The target was a ComF family protein.

Target sequence: MPPLACPICGLPLPPVEEQEIHVCGACLSDPPPYESHASAYVYRGPVRSLLLLYKERRRYPLAHLLAGALVKAAGRRWPQEKWDLVVGVPSPLRRVLVRGFEPAGLLAAHAARLMGLPHRRFLRLRRAPRPQKGLSAAARRRNLSGAFVADPKVRGLRILLVDDIRTTGATLREASRVLRRAGARVHCATVATTLPRLLDLMEGEAGGGQSQEPDQDGVTEDPRTANSSATPGSEPGRCPP

Starting minibinder sequence: MTELQKFQQFLKEKYGEEEAEEMWDSPLEDALEWFKEMYPDPEDIKEAEEEYEEIQREYEEWLKR

Folding the sequences together gives this model.
């Protein structure tokens, strides 16, 4: 039996009366630009460990496993949807080149292969201007507010937007807004989503198990260049067989 | 220091220790080749080559210090 979840963002919801339609408070107050979001897992426990290995230790073979889970979650959530294109949430190009890794891009490539769809770099981050003398690190950080750029070729396409982890959802909202403005219809899929602290406590009570998962011991709760789902890359260009 | 170790030190000074610790442990040209395999569109390759060349120029300037 599928768990109760927000029909828009996929956030798990507490059990309620069987006939009520439940959109979470965040989606009610500020509807996202994407059609819907699905995640394969909650970001905790063993899933957190796998995602840390994937992101920090560049465990490329994990991409098959993680993308498979993501594709299954999307197929279960939207069994009648068809997609034209798979797109990953981009990391800054310079970071990809110096780390040799783009976590969401690699997942998107694998997901596309499993689904028999193209994978293209049709969502990009605006390149930072050449380093400028005098700008402080703080000023440069303020300029990181998510200037995604969509390729005009996305017009009219049904896009599956892929990321590894959804935290606040701000990255998916902004990426989807840009793609939609360019004329695309967007669904989002992630490997894992975090829970708000209140919902996490309620699920801990319902599950009977004590969650010792601190919300802040994810990778680096550090906001490095990232909206909440930053994907610090590692090795670039490695496509698994 | 090897060339790779020098490049890692350059990255540490340029971008901070966390960035440098997660760096690719192969030459930078290998990272560019991996990008081209993932994104073979000519426009993407051109953008990546331009960024690669800029990184190399910054590194070469750093080596002169």
């Amino acid at each position: 039996m599928p768990p109760l979840a927000c029909p828009i963002c996929g956030l798990p919801l507490p059990p309620v009366e069987e006939q009520e339609i439940h959109v979470c408070g965040a989606c009610l107050s500020d509807p996202p630009p994407y059609e819907s979001h699905a995640s394969a897992y909650v970001y905790r426990g063993p899933v957190r460990s796998l995602l840390l290995l994937y992101k920090e230790r560049r465990r490329y073979p994990l991409a098959h496993l993680l993308a498979g889970a993501l594709v299954k979650a999307a197929g279960r959530r939207w069994p009648q949807e068809k997609w034209d294109l798979v797109v990953g949430v981009p990391s800054p190009l310079r970071r990809v080149l110096v780390r040799g890794f783009e976590p969401a891009g690699l997942l998107a490539a694998h997901a596309a292969r499993l689904m028999g769809l193209p994978h293209r770099r049709f969502l990009r981050l605006r390149r930072a201007p050449r380093p400028q003398k005098g700008l402080s690190a703080a000023a440069r950080r303020r300029n990181l507010s998510g200037a995604f750029v969509a390729d005009p070729k996305v017009r009219g396409l049904r896009i599956l937007l892929v990321d590894d982890i959804r935290t606040t959802g701000a990255t998916l909202r902004e990426a989807s807004r840009v793609l939609r403005r360019a004329g695309a219809r967007v669904h989002c899929a992630t490997v894992a989503t975090t829970l708000p602290r209140l919902l996490d406590l309620m699920e801990g009570e319902a599950g009977g198990g004590q969650s010792q998962e601190p919300d802040q011991d994810g990778v680096t709760e550090d906001p490095r260049t990232a909206n909440s789902s930053a994907t610090p890359g590692s090795e670039p260009g490695r496509c698994p067989p | 220091m090897t060339e790779l170790q020098k490049f890692q030190q350059f990255l540490k000074e340029k971008y901070g220790e966390e960035e440098a610790e997660e760096m690719w442990d192969s030459p930078l040209e290998d990272a560019l080749e991996w990008f081209k395999e993932m994104y073979p569109d000519p426009e993407d390759i051109k953008e990546a080559e331009e960024e690669y060349e800029e990184i190399q120029r910054e590194y070469e300037e750093w080596l002169k210090r």

All structures and binding effects reported here, however plausible, were computed and not measured.

The first mutant, Asp41Glu, lengthened a binder loop residue that formed a salt bridge with target Arg120. Predicted affinity was essentially unchanged, and the starting design remained the reference. Glu41 rested against Arg120 without the salt bridge, suggesting that this ion pair contributed little.

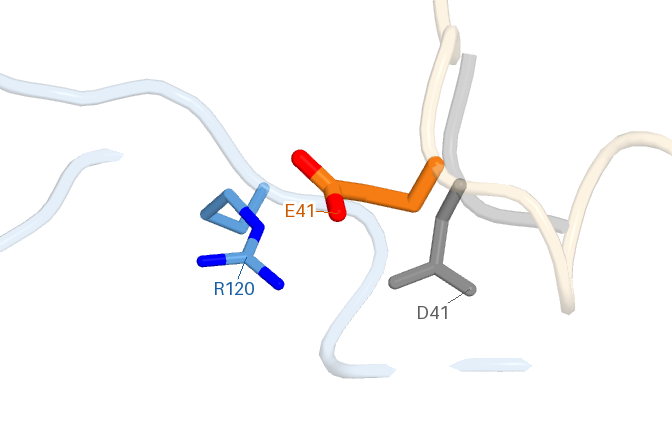
Asp41Glu beside target Arg120, with the old side chain in gray, the new one in orange and the target in blue. Here and below, any dashes link polar atoms that lie close in one sampled model; the description keeps to bonds found in a majority of the models.

Glu54Asp shortened an acidic side chain in binder helix 4 that paired with target Arg94 and Arg127. The mutation was predicted to be harmless, but was not retained. Asp54 kept only the bridge to Arg127; other acidic binder residues near Arg94 may have made the lost pairing redundant.

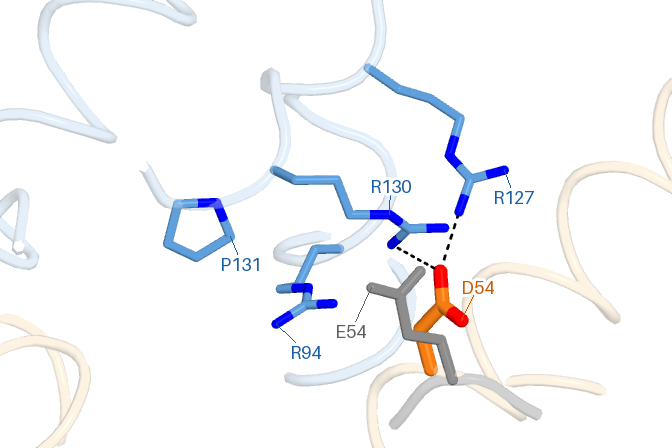
Glu54Asp with target Arg94, Arg127, Arg130 and Pro131.

In the same helix, Ile55Gln replaced a hydrophobic residue lying against target Arg94 and Leu97. This mutant was a poorer predicted binder. Gln55 contacted Arg94 but not Leu97, the binder shifted, and binder Trp24 lost its backbone hydrogen bond to target Val98. A polar amide probably suited the leucine surface less well than isoleucine did.

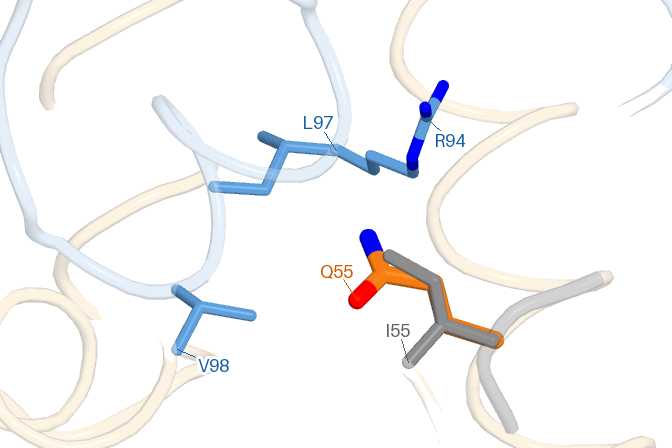
Ile55Gln with target Arg94, Leu97 and Val98.

Phe35Glu put a charge into binder helix 3, where the aromatic ring had packed against target Leu93, Leu97 and Arg121. Predicted affinity was lower. Glu35 kept Leu93 and formed a salt bridge with Arg121, but lost Leu97, while binder Glu47 lost its contacts with Leu93 and Arg121. The new ion pair apparently could not replace the nonpolar packing.

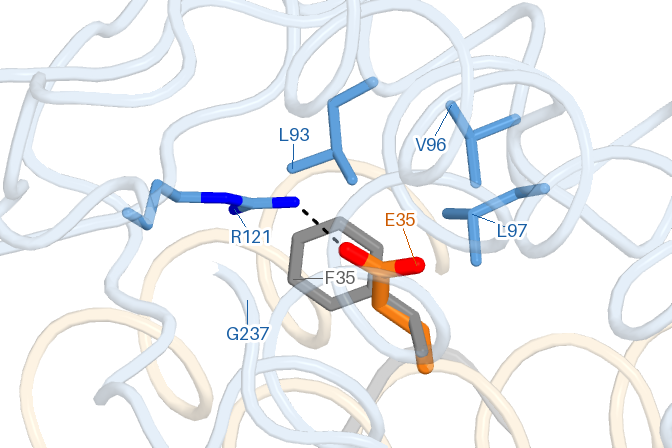
Phe35Glu among target Leu93, Val96, Leu97 and Arg121.

Asp41Ala removed the loop carboxylate that paired with target Arg120. The mutant came out level with the reference in the prediction and was not kept. Ala41 lay against Arg120 in a shifted pose. Binder Asp44 and Glu47 lost their bridges to target Arg121, but new contacts, including a bridge from binder Asp25 to target Arg58, may have compensated.

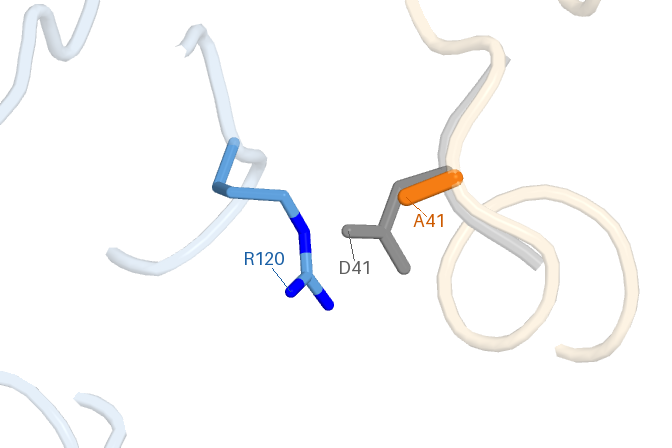
Asp41Ala beside target Arg120, with the old binder superimposed on the new pose.

Glu47Gln neutralized a helix 4 residue that touched target Leu93 and paired with Arg121 and Arg124. Predicted affinity hardly moved, and the reference stood. Gln47 only grazed these residues, and the binder repositioned. Binder Glu43 picked up the bridge to Arg124, so a neighboring acid could apparently cover part of the loss.

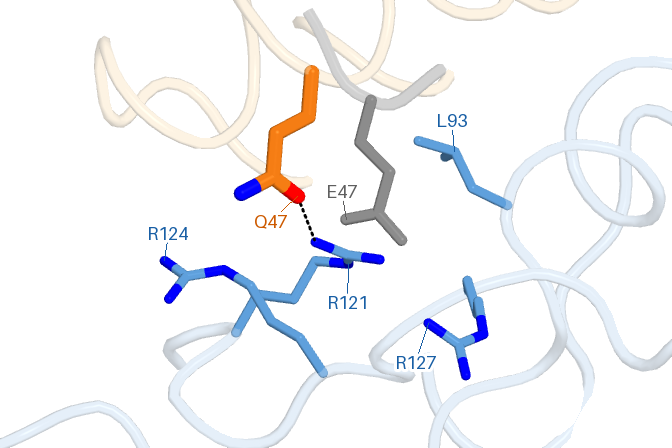
Glu47Gln with target Leu93, Arg121, Arg124 and Arg127.

Leu28Ile/Tyr39Leu/Glu51Arg altered three parts of the binder. Leu28 in helix 3 had lightly touched target Leu97 and Val98, and loop residue Tyr39 had hydrogen-bonded to target Glu102 while contacting His119 and Arg121. Glu51 in helix 4 had lain against target Leu93, Arg94 and Leu97 and paired with Arg94 and Arg127. The combination was predicted to be very harmful. No reliable binding pose emerged. Repulsion between Arg51 and the target arginines was a plausible cause, as was loss of the tyrosine contacts, but these could not be separated.

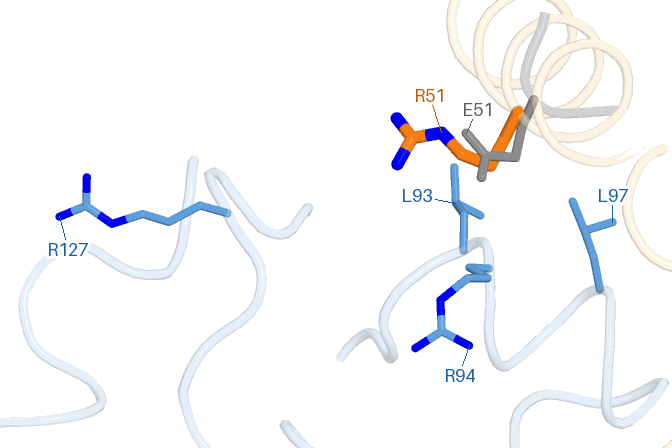
Glu51Arg with target Leu93, Arg94, Leu97 and Arg127.

In Trp34Phe/Met38Asn/Asp44Glu, the replaced helix 3 residues had contacted target Pro236 (from Trp34) and Gly105, Leu106 and Cys239 (from Met38), while Asp44 in helix 4 had paired with target Arg121 and Arg124. The mutant came out far behind in the prediction. Phe34 met target Gly100 and Phe101, but Asn38 and Glu44 made only marginal contacts. The pose shifted, and the backbone hydrogen bond to target Val98 was lost. A polar residue at position 38 may have fitted poorly against the nonpolar surface around Leu106.

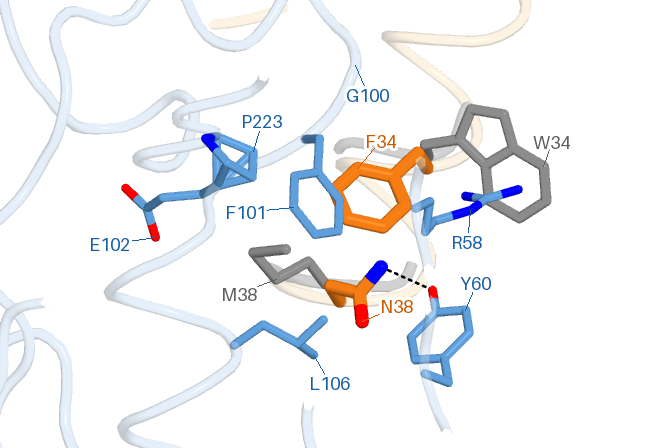
Trp34Phe and Met38Asn near target Tyr60, Gly100, Phe101 and Leu106, with the old binder superimposed on the new pose.

Glu18Lys/Trp34Tyr/Phe35Ala reversed a helix 2 charge that paired with target Arg224 and changed the aromatic residues facing target Pro236 and the Leu93, Leu97 and Arg121 patch. Predicted affinity was much lower. Lys18 had no stable partner, Tyr34 lay against target Tyr60 and Gly100, and Ala35 scarcely reached Leu97. Loss of the Phe35 ring probably contributed, in keeping with Phe35Glu, although the other mutations could also have mattered.

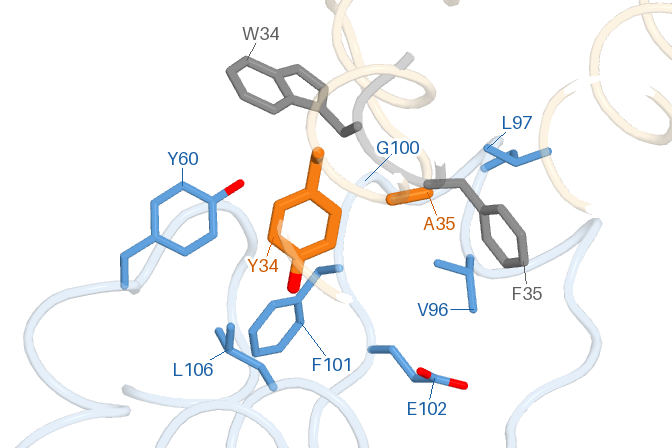
Trp34Tyr and Phe35Ala with target Tyr60, Val96, Leu97 and Gly100.

Tyr15Gln/Glu18Gln/Leu32Met replaced a helix 1 tyrosine that packed and hydrogen-bonded with target Arg94, the acidic partner of target Arg224, and a helix 3 leucine that grazed target Leu97. Together these were predicted to be harmless, and the reference was unchanged. In a shifted pose, Gln15 and Met32 touched the target only lightly and Gln18 made no lasting contact. The original interactions therefore seemed dispensable in this background.

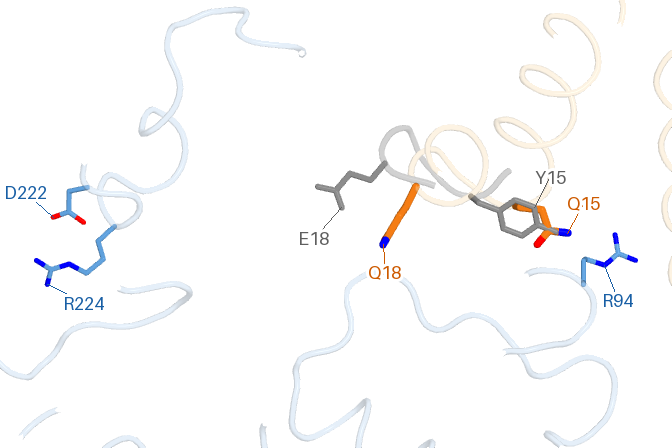
Tyr15Gln and Glu18Gln with target Arg94, Asp222 and Arg224.

Asp25Glu extended a binder loop residue that had no persistent contact with the target. The mutant was neither a better nor a poorer predicted binder and was set aside. Glu25 just reached target Arg58, probably too loosely to matter.

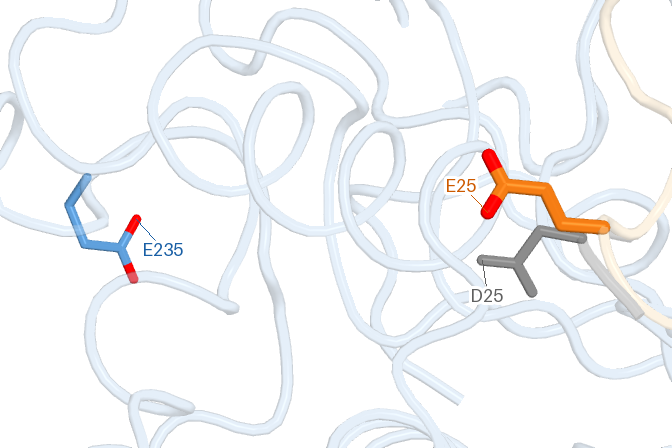
Asp25Glu shown with target Glu235.

Phe35Met exchanged the ring lying on target Leu93, Leu97 and Arg121 for a flexible nonpolar chain. The mutation was predicted to be harmful. Met35 contacted target Leu93 and Val96 but no longer Leu97 or Arg121, and binder Glu51 and Glu54 lost their bridges to target Arg127. Hydrophobicity alone thus appeared insufficient, and the broad, rigid ring probably spanned this patch better.

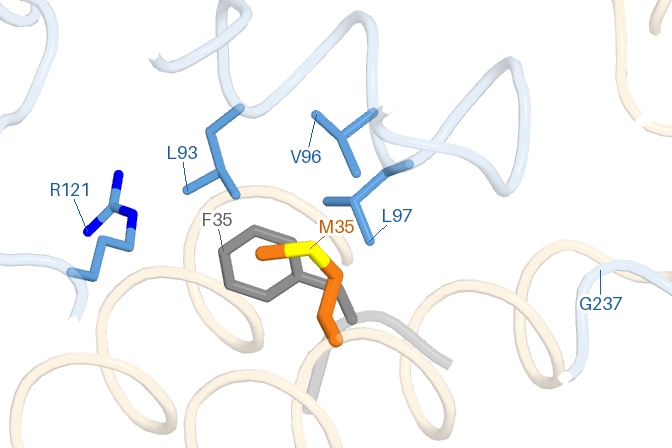
Phe35Met among target Leu93, Val96, Leu97 and Arg121.

Trp24Asn/Trp34Phe/Asp44Glu again changed the residues facing target Pro236 and the Arg121 and Arg124 pair. It also replaced loop residue Trp24, which contacted target Arg99 and Gly100 and made the backbone hydrogen bond to Val98. Predicted affinity was about the same, so the reference was kept. The binder shifted, with Asn24 against target Arg99, Phe34 against Tyr60, Gly100 and Leu106, and Glu44 bridging to Arg120 and bonding to the Arg121 backbone. Tolerance of Trp34Phe/Asp44Glu here pointed to Met38Asn as the likely problem in the earlier mutant sharing them, although Trp24Asn made the comparison inexact.

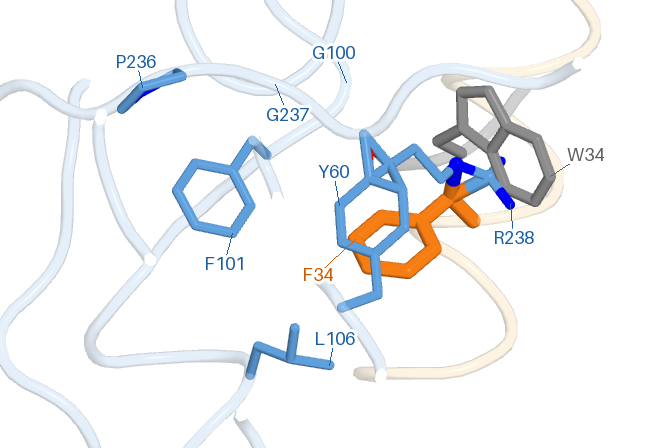
Trp34Phe with target Tyr60, Gly100, Leu106 and Pro236.

Glu22Met/Met38Leu/Glu58Asp spanned binder helices 2, 3 and 4. Glu22 had touched target Arg99 and made a backbone hydrogen bond with target Arg58, Met38 had contacted target Gly105, Leu106 and Cys239, and Glu58 had paired with target Arg94. The mutant came out ahead in the prediction and became the reference. Met22 lay against target Arg99, Leu38 against Gly105 and His119, and Asp58 grazed Arg130, while binder Trp34 gained contact with target Leu106. Leucine may have seated helix 3 better while keeping position 38 nonpolar, but no single mutation could be credited.

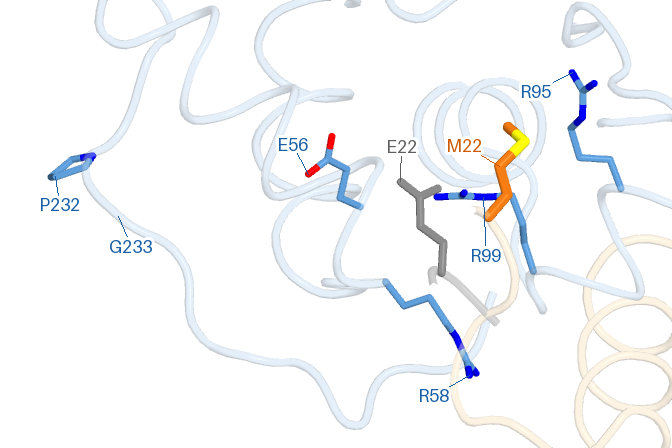
Glu22Met with target Glu56, Arg58, Arg95 and Arg99.

Phe35Asn/Glu47Asp/Glu51Asp placed shorter side chains at three positions surrounding target Leu93. In the new reference, Phe35 also touched target Arg121, Glu47 paired with that arginine, and Glu51 contacted target Arg94 and Leu97 and bridged to Arg127. This was a far poorer predicted binder. The complex could not be modelled with confidence. Both acidic charges were preserved, so the loss of reach and nonpolar surface was the likelier explanation.

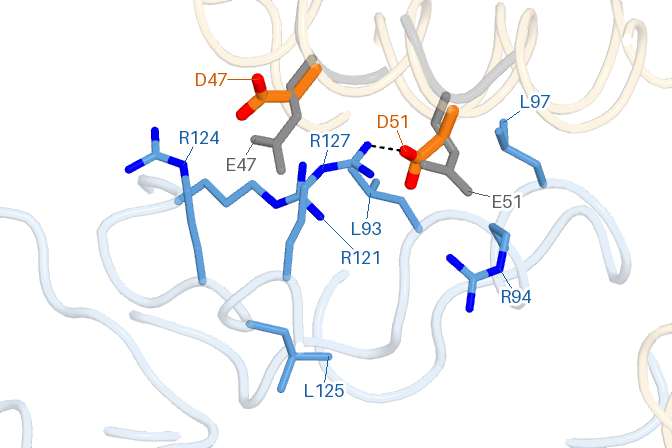
Glu47Asp and Glu51Asp with target Leu93, Arg94, Arg121 and Arg127.

Ala31Gly removed a methyl group in helix 3 that rested on target Leu97. Predicted affinity was higher, and the mutation was carried into the reference. Gly31 only brushed target Leu97 and Gly100, and binder Ile55 lost contact with Leu97. However, binder Leu28 now packed against target Val98, and binder Trp24 gained a further hydrogen bond to the Val98 backbone. Although glycine usually destabilizes helices, the space it freed may have let neighboring residues settle closer to the target.

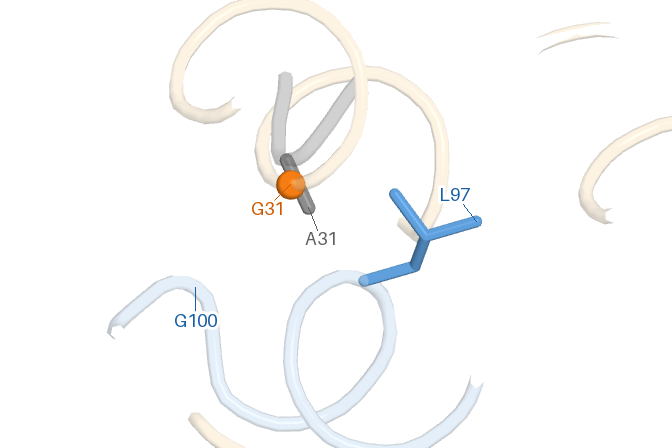
Ala31Gly beside target Leu97 and Gly100, with the old binder superimposed on the new pose.

Glu19Trp/Gly31Trp/Glu54Trp put tryptophan in place of that glycine and of two acids, Glu19 in helix 2 and Glu54 in helix 4, which paired with target Arg94 and Arg127 respectively. In the prediction, the mutant fell far behind the reference. Trp19 lay against target Arg94, Arg95 and Val98, Trp31 against Leu97 and Val98, and Trp54 against Arg130. The binder moved, losing the Leu28 packing and the added Trp24 hydrogen bond. The bulky rings probably disturbed the close fit, besides removing the salt bridges.

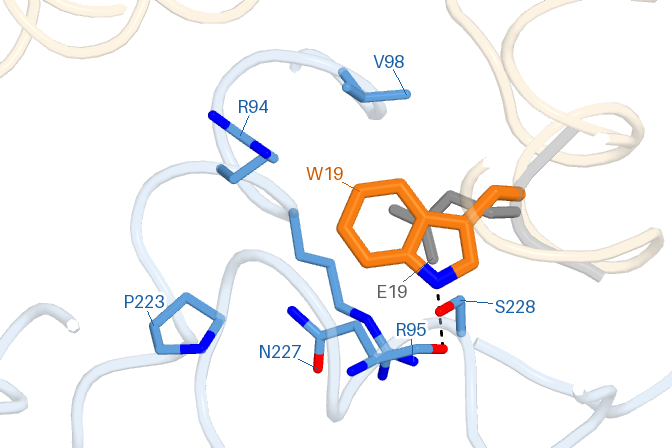
Glu19Trp near target Arg94, Arg95 and Val98, with the old binder superimposed on the new pose.

Glu19Gln kept the size of the side chain paired with target Arg94 but removed its charge. The change was predicted to be harmful. Gln19 found no stable partner, and the added hydrogen bond from binder Trp24 to target Val98 disappeared. Binder Glu51 took up a bridge to Arg94, apparently without making up the loss, which suggested that the charge at position 19 helped to position the binder.

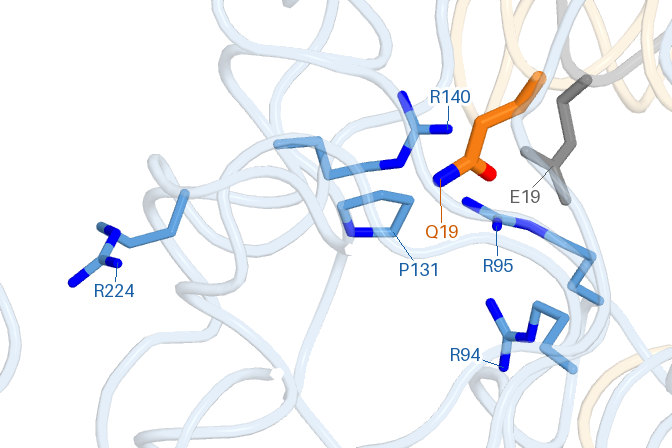
Glu19Gln with target Arg94, Arg95, Pro131 and Arg224.

The best design overall carried Glu22Met/Ala31Gly/Met38Leu/Glu58Asp. It was a far better predicted binder than the starting design, and its interface was modelled with confidence.

Final sequence: MTELQKFQQFLKEKYGEEEAEMMWDSPLEDGLEWFKELYPDPEDIKEAEEEYEEIQRDYEEWLKR

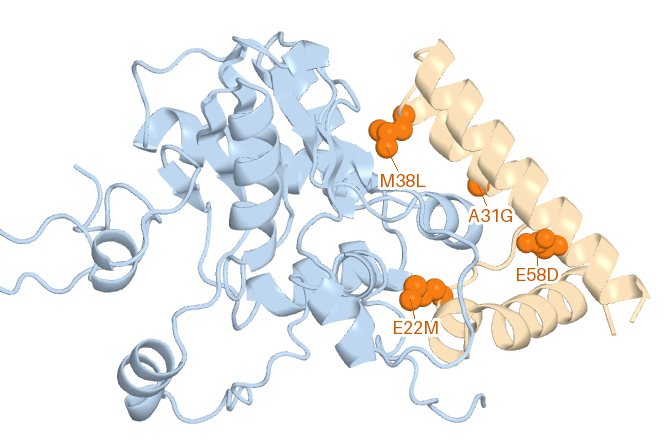
The final complex, with the target in pale blue, the binder in pale orange and the side chains that differ from the start as orange spheres.

Taken together, the predictions favored close nonpolar packing on target Leu93, Leu97, Val98 and Leu106, bordered by acidic residues facing the target's arginines. On the binder, they favored phenylalanine at position 35, isoleucine over glutamine at 55 and, on less direct evidence, a hydrophobic residue such as leucine at 38. Glycine was preferred at 31, where it appeared to help Leu28 and Trp24 engage target Val98. Trp34 and Tyr39 covered the surface around target Glu102 in the final model, though neither was mutated alone.

Among the binder's acids, the predictions most clearly favored a negative charge at position 19, opposite target Arg94. Combined mutants also supported keeping glutamate at 51, whereas individual salt bridges from positions 41, 47 and 54 could be lost with little predicted effect. The changes to avoid were smaller or polar replacements for Phe35, neutralizing Glu19, adding several bulky rings at once and, probably, shortening or reversing the charge of Glu51.